User: What surface of the target does the binder cover?

Advisor: The target is a bacterial 3-hydroxylacyl-ACP dehydratase, and the binder, a 94-residue minibinder, covers an exposed strand edge, a neighbouring helix and nearby loops. All structures and outcomes here are computed, not measured.

User: Here are the sequences.

Target: MPSQVLSLKRPVAELIPHRGSMHLVDNILWFETDRIRGEVSAIIREGGPYFGRLGFESHWLIELSAQASAAIYRMARHSPGDAPSNGYLISVRQFEMPSAREIVPGDELIIAIEFEMESTPLGQSRCEVTLEGEIVGRGELTFLLEA

Starting binder: KIKIVDEDDDFEIEIDFDGDPNLDPNGPLTIDVDLEIDEDGNIIARITITRKGKSLSFKVTVPAANSVIYSPDGVSAFTQVLTKVFRVLREFFR

Backbone model:
Amino acid sequence: MPSQVLSLKRPVAELIPHRGSMHLVDNILWFETDRIRGEVSAIIREGGPYFGRLGFESHWLIELSAQASAAIYRMARHSPGDAPSNGYLISVRQFEMPSAREIVPGDELIIAIEFEMESTPLGQSRCEVTLEGEIVGRGELTFLLEA
Amino acid sequence: KIKIVDEDDDFEIEIDFDGDPNLDPNGPLTIDVDLEIDEDGNIIARITITRKGKSLSFKVTVPAANSVIYSPDGVSAFTQVLTKVFRVLREFFR
Repeated sequence: MPSQVLSLKRPVAELIPHRGSMHLVDNILWFETDRIRGEVSAIIREGGPYFGRLGFESHWLIELSAQASAAIYRMARHSPGDAPSNGYLISVRQFEMPSAREIVPGDELIIAIEFEMESTPLGQSRCEVTLEGEIVGRGELTFLLEA
Repeated sequence: KIKIVDEDDDFEIEIDFDGDPNLDPNGPLTIDVDLEIDEDGNIIARITITRKGKSLSFKVTVPAANSVIYSPDGVSAFTQVLTKVFRVLREFFR
């Protein structure tokens, strides 16, 4: 086996600095230790911040992907007891959001994350968000990581 | 050039249209964003929205005075800027 896949249902709040009503992702489903990748779940909540007058605002998929990326990065790279990681989203590339699927309260989004780590201080994650197996968002995020 | 002042959140958004403003309302939407901080401490976001091969570009500037005021609810400054922009776009292009 070239890599170890760890299946874990763990609260994301322990891993990222987002708190309160702005803690938008729920659990790490699995991650890999020798590659920085995994999946994160997010349950869409009634009255969540991602709802506007006309329903779910799809650009929030970028924020969900950013929180998921931070959680997976932290899980793969940091020792127990370290402070939550400091990373700043500095670019979004080709984030596609198909317009056909309505996202409603109770939906569970699965956010697949894979980092391509070239060199510090930059981290680049590829993201894919699915709802019941259908891609509702995907793109590439670049983070400035604290050295 | 469109200036939007949001007094409730203590920051100002200036949107410079850079391209064709006539967006096709149907089909998939692609977003590209680059953030930078200028020498005065202002946050500058360059946003490109693409639909069916047509693009509309914006520059959103958060003034330095507002960039010192931290996001009070924990959402990244990035997402707050995008939320303001998209709510303005829905009103502008509805």

How do they meet?

Advisor: The binder's third strand, Leu29 to Leu35, pairs with the target's backbone from Ile90 to Met97. The binder's helix rests against the target's Glu57, His59, Trp60, Glu63 and Leu89. Each mutant is compared with the parent, the best binder so far.

User: What happens to affinity when L29N/S76A is introduced into the binder?

Advisor: Predicted affinity holds steady, so the parent stays. Strand residue Asn29 loses leucine's packing on the target's Met97 but keeps the backbone hydrogen bond, which may matter more. Loop position 76 only grazes the target as either serine or alanine.

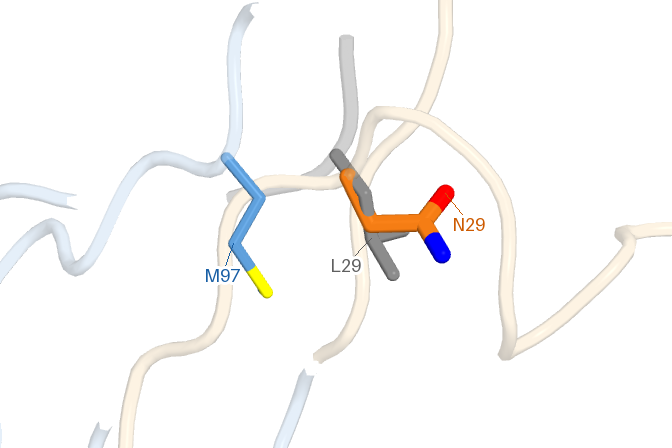
L29N beside the target's Met97, with the old side chain gray, the new one orange and target residues blue. Here and below, any dashes link polar atoms that lie close in one sampled model; some don't hold up in repeat predictions, and the text doesn't count them.

User: Does L29P/D32P weaken binding?

Advisor: Yes, predicted binding falls, and no reliable pose emerges. In the parent, these strand residues hydrogen-bond to the backbone of the target's Met97 and Gln94. Proline lacks an amide hydrogen and distorts strands, so either mutation could spoil the pairing.

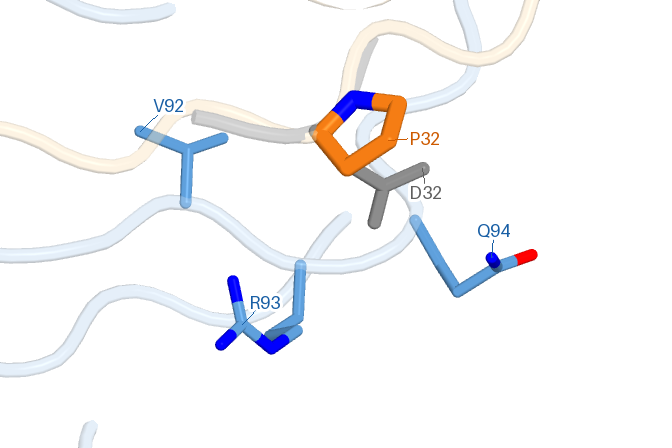
D32P laid onto the parent's pose, near the target's Val92, Arg93 and Gln94.

User: Say whether I31A/D32E/F86E raises binding.

Advisor: It doesn't; predicted binding drops, and the pose is uncertain. The parent's Ile31 packs on the target's Ile62 and Met97, Asp32 bonds to the target's Gln94, and the helix's Phe86 lies on the target's His59. Losing two hydrophobic side chains is a plausible cause, though no mutation is isolated.

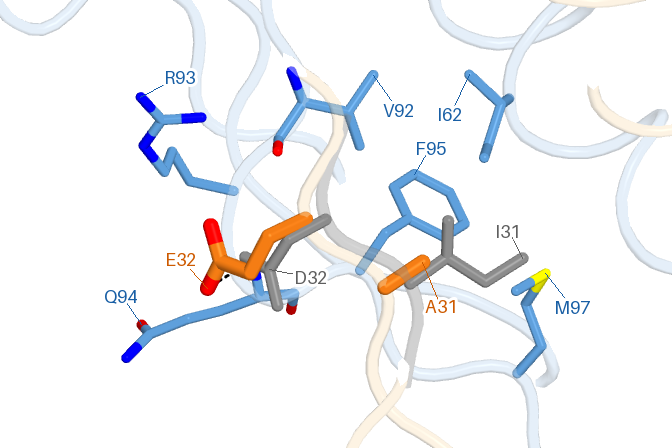
I31A and D32E near the target's Ile62, Gln94, Phe95 and Met97.

User: True or false: I69M/F78L/T83E binds less tightly than the parent.

Advisor: False; it is predicted to bind more tightly and becomes the parent. Loop residue Met69 gains packing on the target's Tyr88, while Leu78 in the helix keeps the target's Leu89 but loses Val92. Further along, Glu83 hydrogen-bonds to the target's His59 and Trp60, despite the like charge of nearby Glu57. The binder's Gly74 gains a bond to the target's His18, and the binder's Arg87 loses its salt bridge. The credit can't be divided.

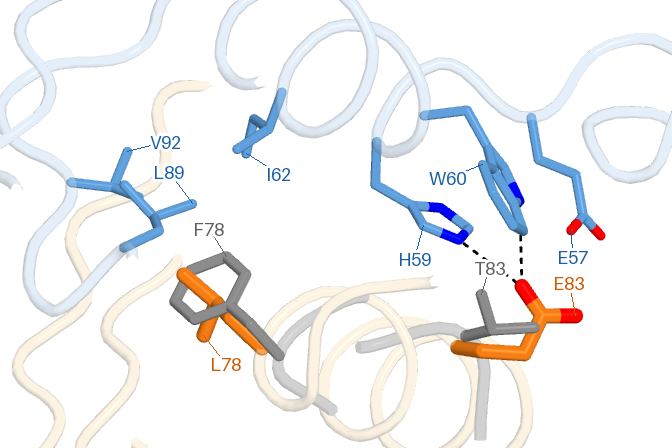
F78L and T83E with the target's Glu57, His59, Trp60, Leu89 and Val92.

User: What does L29H/G74T/E83D do to affinity?

Advisor: Modelled affinity is about level, so the parent stands. His29 keeps the backbone bond and packs on the target's Met97, while loop residue Thr74 loses the bond to the target's His18. Asp83 retains glutamate's hydrogen bonds and its unfavorable charge. Gains and losses may cancel.

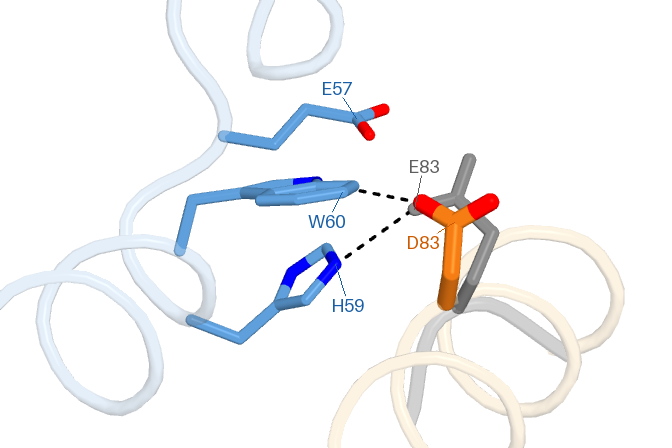
E83D beside the target's Glu57, His59 and Trp60.

User: Does P28F/D73E weaken binding?

Advisor: It is predicted to, and the binder has no dependable placement. In the parent, loop residues Pro28 and Asp73 rest on the target's Pro98 and Met22, respectively. Proline's rigidity may help set up the strand that follows, but either mutation could be responsible.

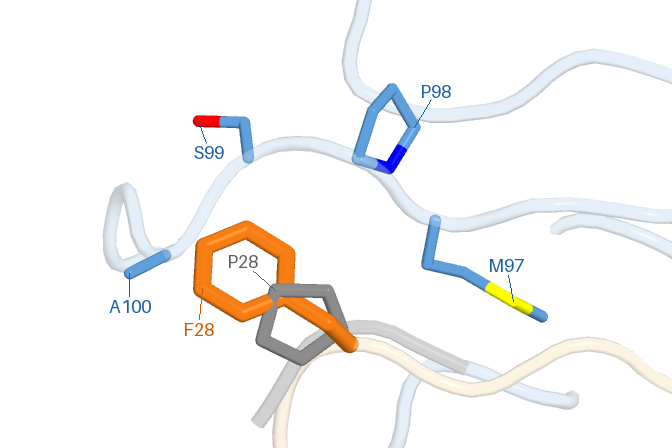
P28F near the target's Met97, Pro98 and Ser99.

User: Say whether I31K/L82V raises binding.

Advisor: It doesn't; computed binding falls sharply, with no trustworthy pose. Lysine puts a charge where Ile31 meets the target's hydrophobic Ile62 and Met97. That seems the likelier culprit, since the helix's Leu82 only brushes the target in this parent, but the two aren't tested apart.

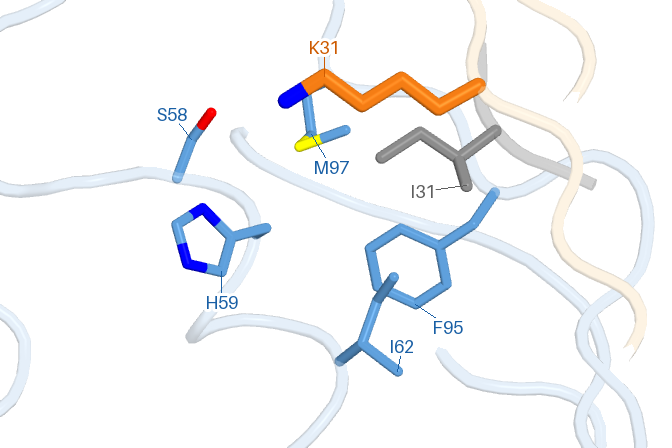
I31K laid onto the parent's pose, near the target's His59, Ile62 and Met97.

User: True or false: L78I binds less tightly than the parent.

Advisor: False; predicted binding improves, and Ile78 is carried forward. Leucine packs only on the target's Leu89, whereas isoleucine reaches Leu89, Ile90, Ser91 and Val92. Branching closer to the backbone apparently fits this strand better. The binder's Asp34 and Ser76 also gain hydrogen bonds, to the target's Ser91 and Glu63, respectively.

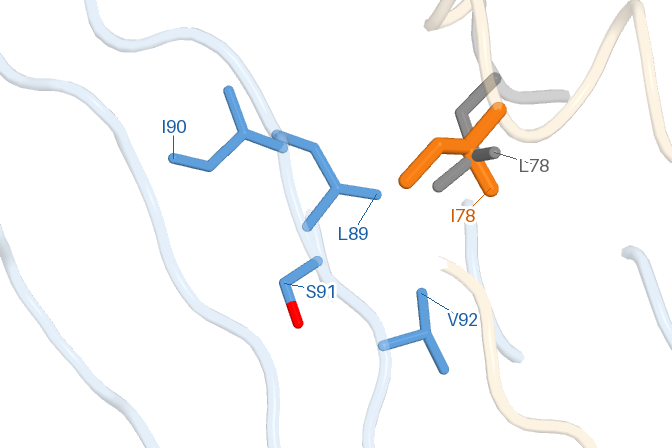
L78I against the target's Leu89, Ile90, Ser91 and Val92.

User: What happens to affinity with L35Q/I78M/F86H?

Advisor: Predicted affinity falls steeply. Met78 touches only the target's Leu89 and Val92, and the bonds just gained by the binder's Asp34 and Ser76 disappear. Gln35 keeps its backbone bond to the target's Ile90, and His86 adds a hydrogen bond to the target's His59. Poorer packing, or polar groups replacing hydrophobic ones, may explain the loss.

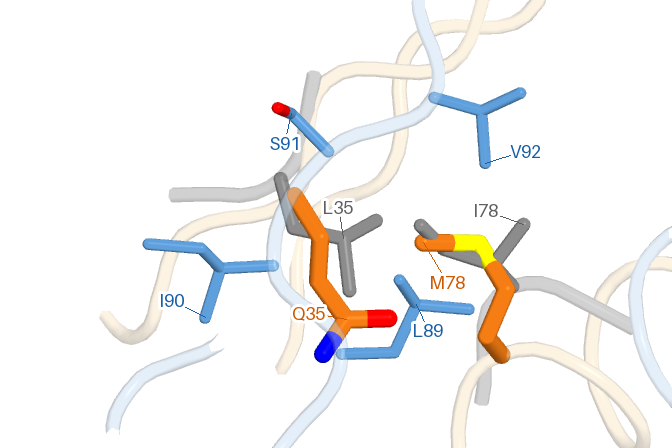
I78M and L35Q along the target's Leu89 to Val92.

User: Does V33Y weaken binding?

Advisor: Yes, greatly, in the prediction. Like valine, mid-strand Tyr33 bonds to and packs on the target's Val92, and it adds a bond to the target's Arg93. But the binder's Asp34, Ile78 and Leu82 lose contact with the target's Ser91, Ile90 and His59, respectively. The large ring probably pushes its neighbours out of place.

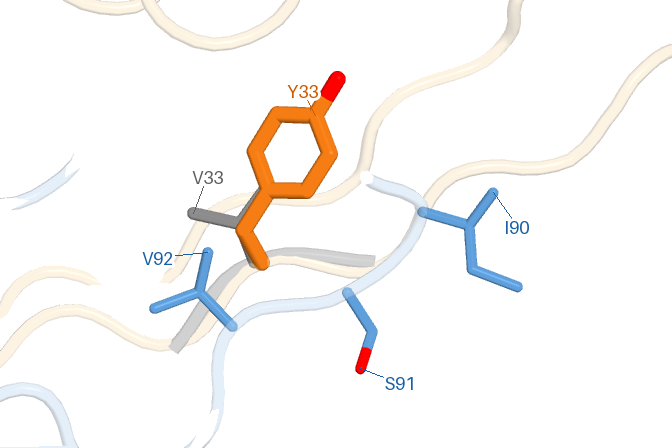
V33Y beside the target's Ile90, Ser91 and Val92.

User: Say whether L82F raises binding.

Advisor: It doesn't; it lowers predicted binding. Phe82 keeps leucine's packing on the target's His59 and adds Ile62. However, the binder's Asp34 and Ile78 lose the target's Ser91, and the binder's Pro28 leaves the target's Pro98. Extra bulk on the helix seems to shift the wider fit.

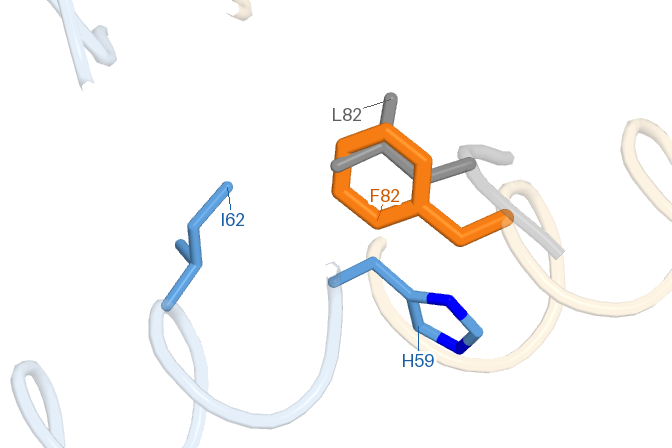
L82F against the target's His59 and Ile62.

User: True or false: V33K binds less tightly than the parent.

Advisor: True; it is expected to bind far less tightly, and no clear pose forms. A long, charged side chain replaces the valine packed on the target's Val92. Together with the tyrosine result, this suggests a snug hydrophobic site.

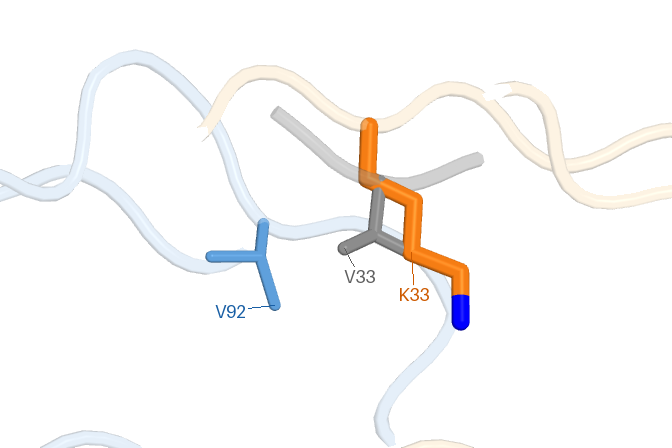
V33K beside the target's Val92.

User: How does affinity respond to L29Y/E83S?

Advisor: Predicted affinity rises, making this the parent. Tyr29 keeps the backbone bond and adds packing on the target's Met97. Ser83 gives up the target's Trp60 but still bonds to His59, and it removes a negative charge beside the target's Glu57. Either mutation could help. Meanwhile, the binder's Arg90 now sits near the target's similarly charged Arg53.

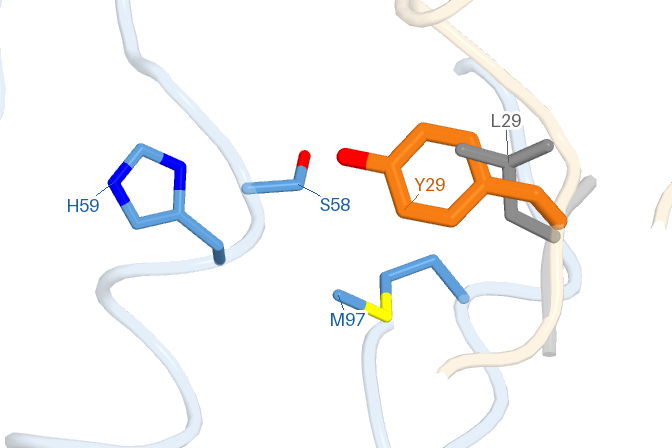
L29Y near the target's Ser58, His59 and Met97.

User: Does N26T/R90E/F92Y weaken binding?

Advisor: No, it strengthens predicted binding, and all three are kept. Where Asn26 only skims the target's Leu54, loop residue Thr26 packs on Leu54 and Gly55 and bonds through its backbone to the target's Ser58. On the helix, Glu90 replaces repulsion from the target's Arg53 with a salt bridge. Position 92, also helical, makes no steady contact either way. The gains presumably outweigh a lost salt bridge between the binder's Asp34 and the target's Arg93.

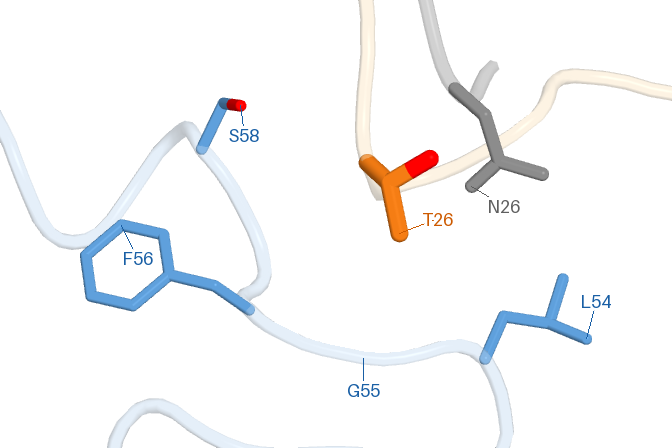
N26T beside the target's Leu54, Gly55 and Ser58.

User: Say whether D32Q/I78A/F86L raises binding.

Advisor: It doesn't; modelled binding is much weaker, and the pose is unresolved. The parent's Asp32 bonds to the target's Gln94, Ile78 covers the target's Leu89 to Val92, and Phe86 rests on the target's His59. Alanine probably leaves a gap at 78, though the other mutations may contribute.

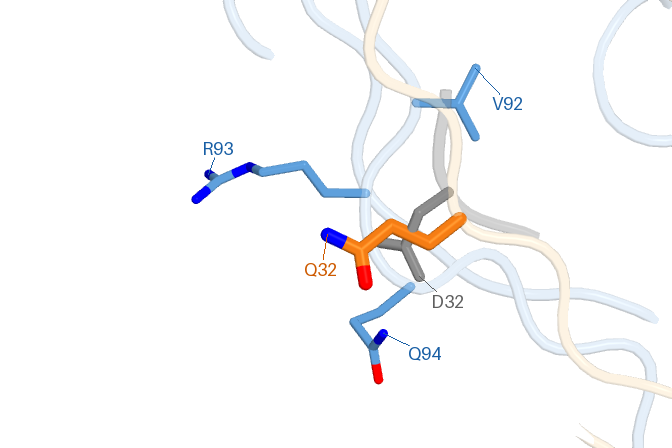
D32Q laid onto the parent's pose, near the target's Val92, Arg93 and Gln94.

User: Which design comes out best?

Advisor: The one carrying N26T/L29Y/I69M/F78I/T83S/R90E/F92Y, which has a confidently modelled interface and is predicted to bind far better than the starting binder.

Final binder: KIKIVDEDDDFEIEIDFDGDPNLDPTGPYTIDVDLEIDEDGNIIARITITRKGKSLSFKVTVPAANSVMYSPDGVSAITQVLSKVFRVLEEYFR

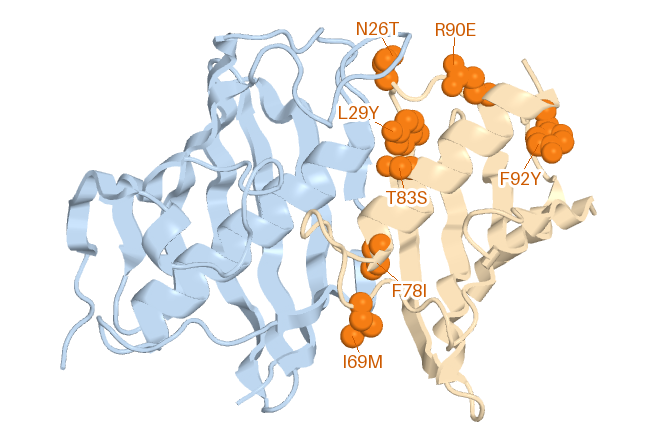
The final complex, with the target pale blue, the binder pale orange and side chains that differ from the start as orange spheres.

User: What does this target want from a binder?

Advisor: The predictions favor an unbroken strand paired with the target's Ile90 to Met97, backed by well-fitted hydrophobic side chains. Single mutations give the firmest evidence: in the binder, valine is preferred to tyrosine or lysine at 33, isoleucine to leucine at 78, and leucine to phenylalanine at 82.

Combined mutations suggest keeping the binder's Pro28, Ile31, Asp32, Leu35 and Phe86, while position 29 is more tolerant. They also favor Thr26 and Met69 for added packing, a small neutral hydrogen-bonding residue at 83 by the target's His59, and an acid at 90 facing the target's Arg53.

The predictions argue against prolines in the pairing strand, charges at the binder's 31 or 33, and larger rings at 33 or 82, where a local contact can come at the cost of the surrounding fit.